A lone tyrosine stands out from a helix of the target, a toxin from Pragia fontium, on a surface where leucines and isoleucines lie among charged side chains.

The target sequence is: MLKSKEVRLTPKAISDLENIYRYSHREFGQIKAERYIRCIDAALNKLADFPQLGIHYFHLAKDLMGYKVESHIVFYRVQHDVISVLRVLHKSMDYAEYIP

The starting design is a helical minibinder of 74 residues: MNEKELTEAVEAAERETGGRGMIPFAIAVIMLEGYIDGQRDRLSPEQLRRLERLLRKAKRKLARPAEEAEAAAQ

Modelled complex:
Amino acid sequence: MLKSKEVRLTPKAISDLENIYRYSHREFGQIKAERYIRCIDAALNKLADFPQLGIHYFHLAKDLMGYKVESHIVFYRVQHDVISVLRVLHKSMDYAEYIP
Amino acid sequence: MNEKELTEAVEAAERETGGRGMIPFAIAVIMLEGYIDGQRDRLSPEQLRRLERLLRKAKRKLARPAEEAEAAAQ
């Protein structure tokens, strides 16, 4: 019987989400910013049910997974009953610069 | 979301303090902060004081689990 994993957000991941929301709100207004952040929320819930939906980013870090959501990539690790979201970065960013 | 919906979302997520409540709580806090920033000129001083107090309390509650998650992930 399959059970959803717990999703945890690091401080950097929370900061990434804050920056995404602020940018979206400034550029596109409250309605679109809320819709965008809810798309990310829905993706995180999907990963809780299906942790292997992302692809492997072996060249960036050990055991690192990434899942595309709109214009961003959710970078995470899968542990027993937990998914740890490390960063949420725009597709255009140099990921190596933000992932040690 | 309007002020009442955001307030209720933060308070409801705050009551679900388990680890599974972290995502909806973080999202609600982020949206509340954006609402205050975008509506500052339209909010009364009383509304602003109330909402900023709620935001400050919620951010303190969010910081502890996030720091614990980072420490555990190391």

That tyrosine, the target's Y21, faces the binder's second helix, while the third helix lies against the target's R8, P11 and I14. All structures here are computed, and each mutation's effect is inferred from the predicted interface, not measured. Every step mutates the baseline, meaning the best binder design so far.

## Step 1: L62F

With L62F, predicted binding is weaker, and the starting design remains the baseline. The binder's L62, in the third helix, rests against the target's I14. The variant cannot be placed on the target with confidence, so a ring too bulky for this spot is only a possible explanation.

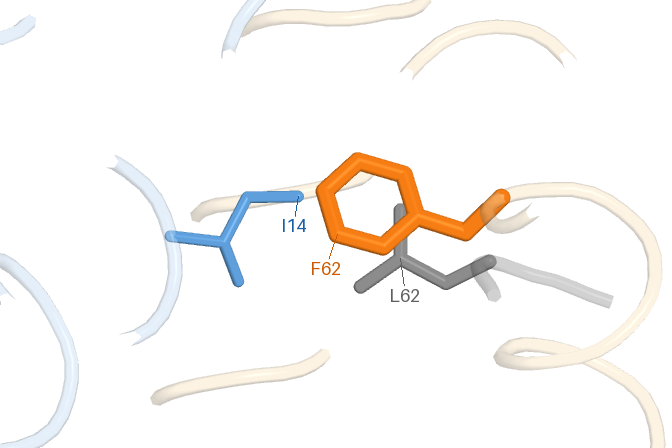
L62F beside the target's I14, with the old side chain gray, the new one orange and target residues blue. Dashes in these pictures mark polar contacts in a single prediction; the discussion ignores those that don't recur across predictions.

## Step 2: I23M

I23M is expected to give a much stronger binder and becomes the baseline. In the second helix, isoleucine touches the target's V7 and L44. Methionine keeps L44 and exchanges V7 for L9, L17 and D41. Its longer, unbranched chain may adapt better to this largely nonpolar patch between strand and helices.

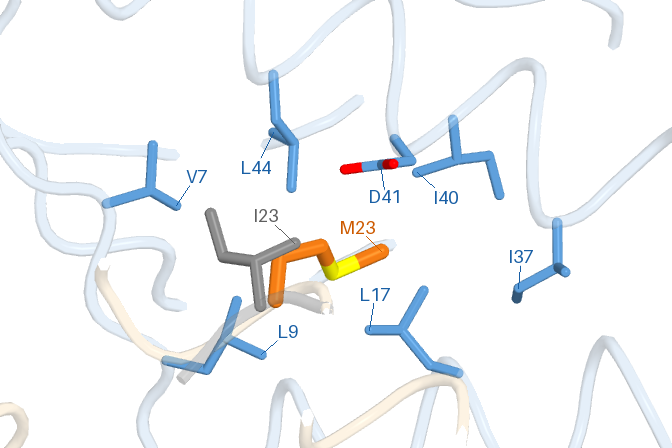
I23M among the target's V7, L9, L17, D41 and L44.

## Step 3: M22F and A72L

The modelled interface improves with M22F and A72L, and both are carried forward. The binder's M22, in the second helix, lies against the target's R8 and L9 and shares a backbone hydrogen bond with V7, whereas F22 only grazes the target's E6. In the third helix, L72 keeps alanine's backbone hydrogen bond to the target's Q79 and adds nonpolar contact with V82.

Elsewhere, the binder's M31 and E33 gain contact with the target's R38 and E18, respectively, and its M23 trades the target's L17 and D41 for V7. Neither mutation is tested alone, so neither can take the credit.

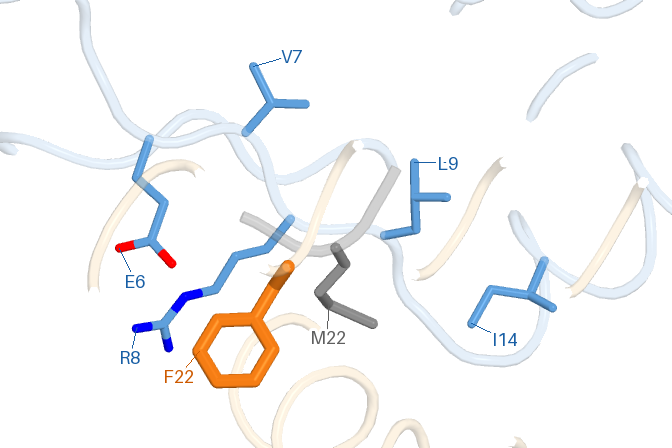
M22F near the target's E6, V7, R8 and L9.

## Step 4: A66P and L72H

Together, A66P and L72H make a far poorer predicted binder, and both are dropped. These third-helix positions lose their steady contacts: A66 with the target's P11, and L72 with its Q79 and V82. The binder shifts, gaining contacts at the target's L9 and I14, while its own M1 loses backbone hydrogen bonds to the target's Q30 and E34. Proline may disturb the helix, and histidine is more polar than leucine, but the effects cannot be separated.

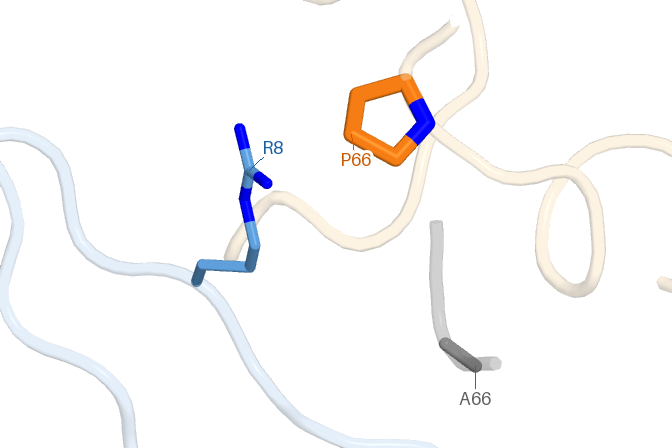
A66P near the target's R8, with the old binder laid onto the new pose.

## Step 5: G38S

G38S leaves predicted binding about the same, and the baseline keeps glycine. At this second-helix position, glycine only brushes the target's H25, while serine rests against it and forms a hydrogen bond. The binder's Q39 meanwhile loses its hydrogen bond to the target's Q30, which may cancel the gain.

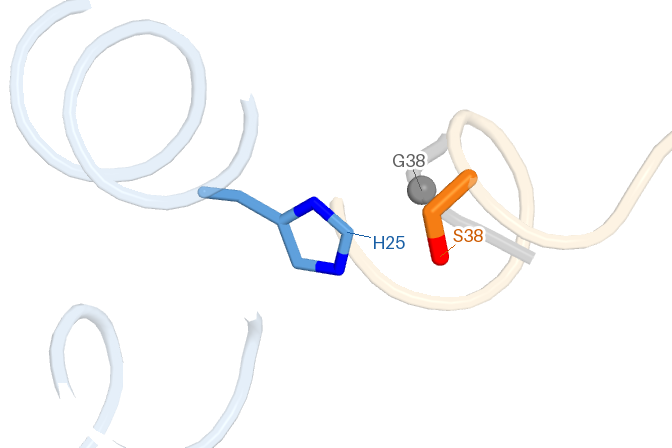
G38S beside the target's H25.

## Step 6: M23I

The reversion M23I is computed to be strongly unfavorable, so methionine stays. Both side chains touch the target's V7 and L44 here, so the local contacts do not explain the gap. Farther along the helix, the binder's M31 loses the target's R38, and its Q39 loses the bond to the target's Q30. Isoleucine branches close to the backbone and may change how the helix sits.

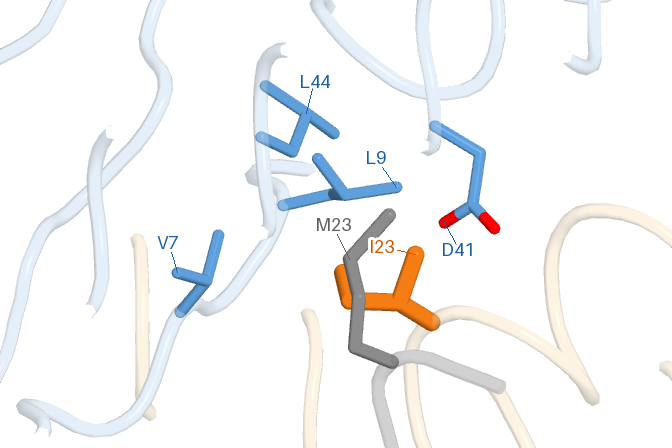
M23I among the target's V7, L9, D41 and L44.

## Step 7: A66G

Predicted binding is much weaker with A66G, which is set aside. Alanine's methyl group meets the target's P11, while glycine has no lasting contact. The binder gains contacts at the target's E6 and L9, but its A69 leaves the target's R8 and its M1 loses the bond to the target's Q30. Alanine probably provides both a close fit and better helix stability.

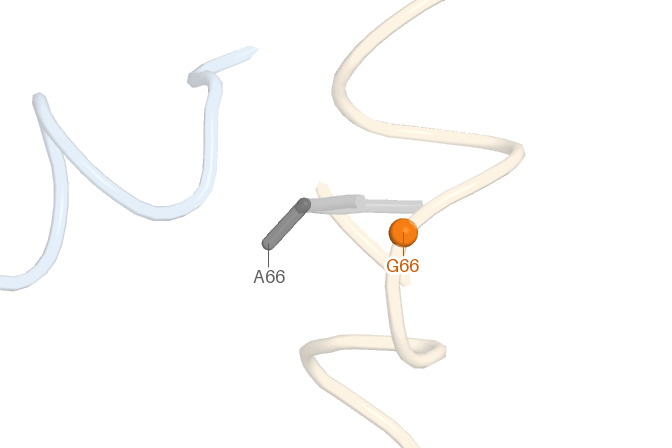
A66G, with the old binder laid onto the new pose and no target residue close enough to draw.

## Step 8: I30L and M31Y

The modelled interface deteriorates sharply with I30L and M31Y, and neither is kept. In the baseline's second helix, I30 touches the target's L17, and M31 fits among its Y21, E34, I37 and R38. The variant has no reliable placement. A rigid tyrosine may not fit where methionine bends, or leucine's different shape may be responsible.

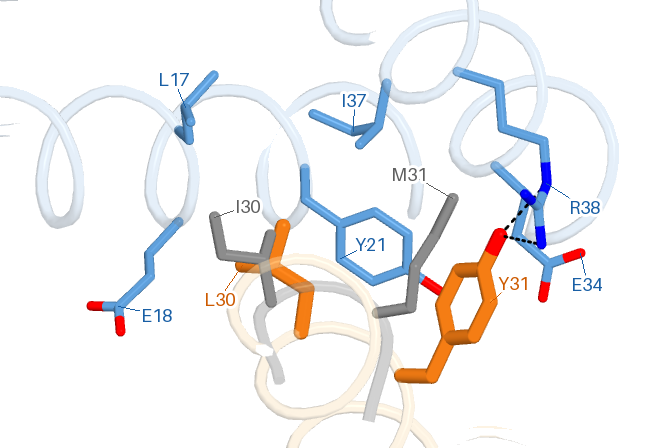
I30L and M31Y with the target's L17, E18, Y21, E34, I37 and R38.

## Step 9: G19T

G19T yields a better predicted binder and joins the baseline. Neither residue at this first-helix position touches the target consistently, so contacts do not explain the gain. Replacing a flexible glycine might steady the binder's own fold.

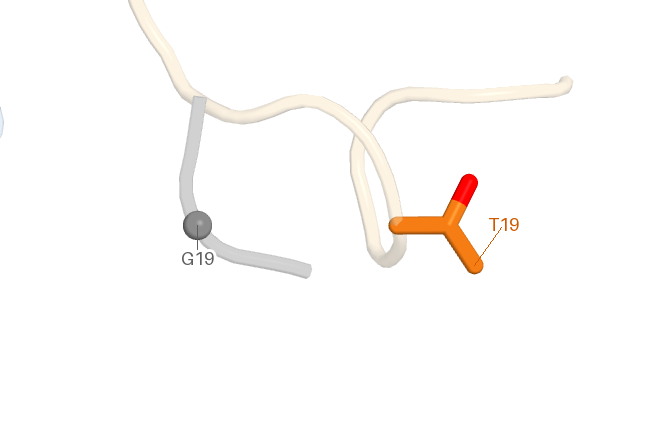
G19T, with the old binder laid onto the new pose and no target residue within drawing range.

## Step 10: M1N and A69Y

A design with M1N and A69Y is expected to be a much weaker binder, and the baseline stands. The binder's M1, in the N-terminal loop, leans on the target's E34 and makes backbone hydrogen bonds to Q30 and E34. Its A69, in the third helix, sits against the target's R8 and T10. No dependable pose emerges for the variant. Tyrosine may crowd a spot suited to alanine, but losing methionine could also account for the result.

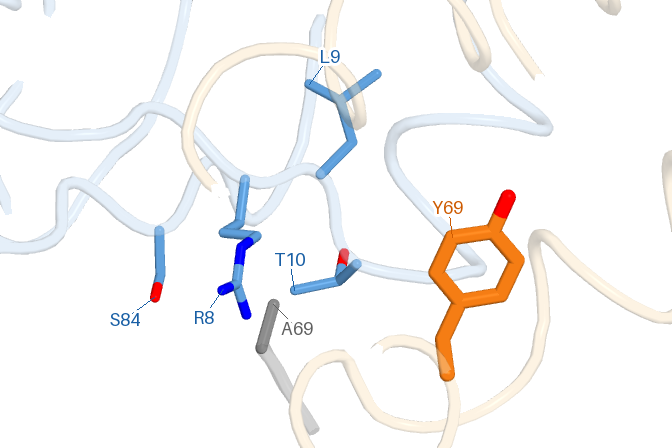
A69Y near the target's R8, L9, T10 and S84, with the variant laid onto the earlier pose.

## Step 11: G38S with T19 present

On the current baseline, G38S is computed to be unfavorable and is left out. Serine again bonds to the target's H25, and the binder's Q39 again loses the target's Q30. This time the binder's Y35 loses Q30 too. These losses may outweigh the gains, which include a salt bridge from the binder's E68 to the target's R8.

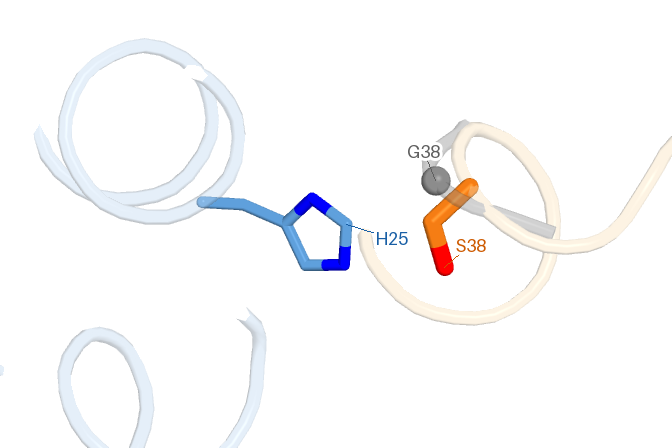
G38S next to the target's H25.

## Step 12: E33K

Predicted binding is stronger with E33K, which is carried forward. The binder's E33, in the second helix, lies against the target's E18, bringing negative charges together. Lysine keeps that contact with the opposite charge. It also comes near the target's positive R22, but relieving the repulsion at E18 appears to matter more.

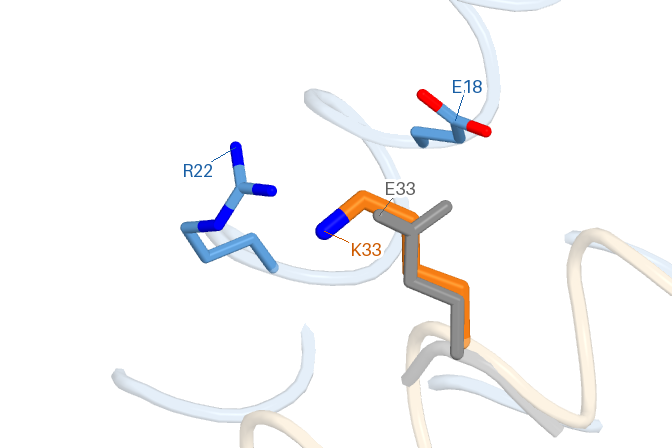
E33K with the target's E18 and R22.

## Step 13: M1E

M1E makes a far poorer predicted binder and is discarded. Methionine's backbone hydrogen bonds to the target's Q30 and E34 disappear, as does its packing against E34, and glutamate finds no steady partner. Repulsion from E34 is plausible. Since neutral asparagine also figures in a large loss in step 10, methionine's nonpolar chain may itself help hold the terminus.

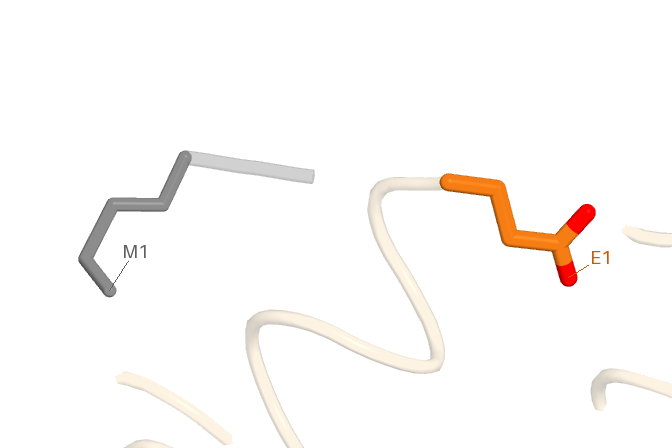
M1E, with the old binder laid onto the new pose and no target residue near enough to show.

## Step 14: M1E and M31F

Pairing M1E with M31F is computed to be highly unfavorable, leaving the baseline unchanged. The binder's terminus again loses its contacts, while F31 meets the same target residues as methionine: Y21, E34, I37 and R38. M1E alone already causes a large predicted loss, so this step says little about phenylalanine.

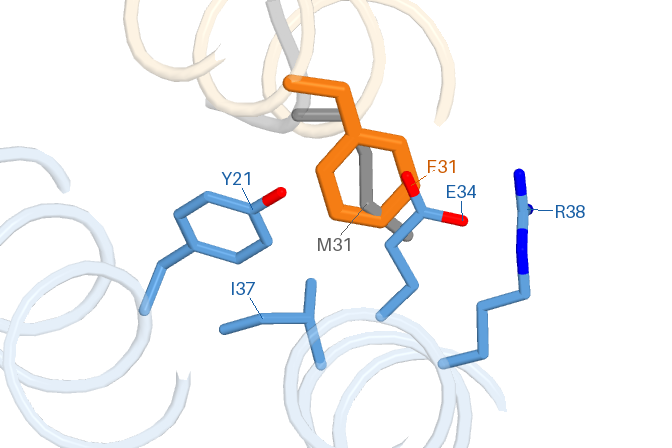
M31F among the target's Y21, E34, I37 and R38.

## Step 15: M23Y

The modelled interface is about as good with M23Y, and methionine is retained. Tyrosine keeps the target's V7 and L44, reaches L9 and D41, and hydrogen bonds to D41. The patch seems to have room for a ring, though the new bond may only repay the cost of removing water from polar groups.

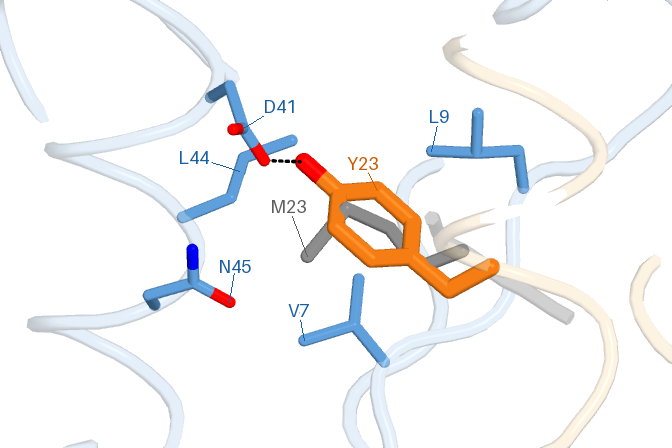
M23Y with the target's V7, L9, D41, L44 and N45.

## Step 16: K59Y

Predicted binding is essentially unchanged by K59Y, so lysine stays. In the third helix, the binder's K59 forms a salt bridge with the target's E18. Tyrosine instead lies against E18 and hydrogen bonds to it, apparently an even exchange.

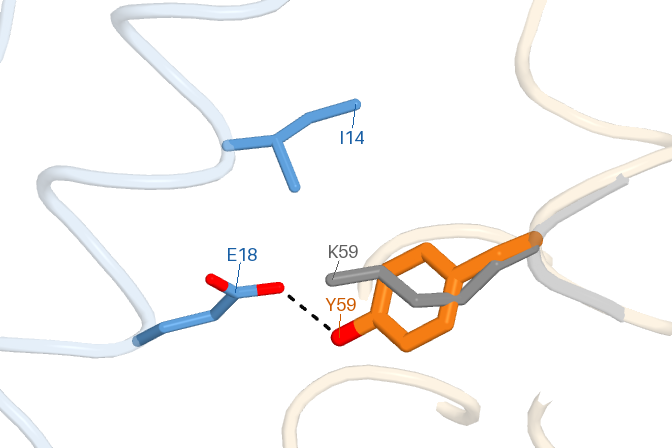
K59Y near the target's I14 and E18.

## The resulting design

The best design carries G19T, M22F, I23M, E33K and A72L. Its modelled interface is confident, and it is expected to be a much stronger binder than the starting design.

Its sequence is: MNEKELTEAVEAAERETGTRGFMPFAIAVIMLKGYIDGQRDRLSPEQLRRLERLLRKAKRKLARPAEEAEALAQ

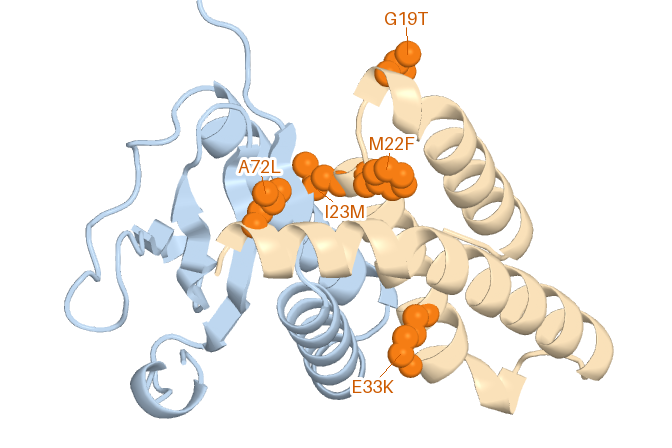
The whole final complex, with the target pale blue, the binder pale orange and the side chains that differ from the start as orange spheres.

## What the predictions favor

The predictions favor a nonpolar face on the binder's second helix, where M23, I27, I30 and M31 cover the target from V7 and L44 across to Y21. Binder position 23 has the clearest preference: methionine or tyrosine, with isoleucine to be avoided. I27 is untested, and I30 and M31 change only in paired mutations, so keeping them is the cautious choice.

Near the target's E18, lysine is favored over glutamate at binder position 33, while lysine and tyrosine serve about equally at 59. On the binder's third helix, alanine is favored at 66, against the target's P11; avoid glycine there, and probably proline. A small residue at binder position 69 is a less certain preference.

At the binder's N-terminus, the predictions favor methionine and strongly disfavor glutamate beside the target's E34. They also support the binder's T19, despite its lack of steady contact, and F22 with L72 as a pair. Binder position 38 is best left as glycine, since serine's bond to the target's H25 comes with lost contact at Q30 and no predicted benefit.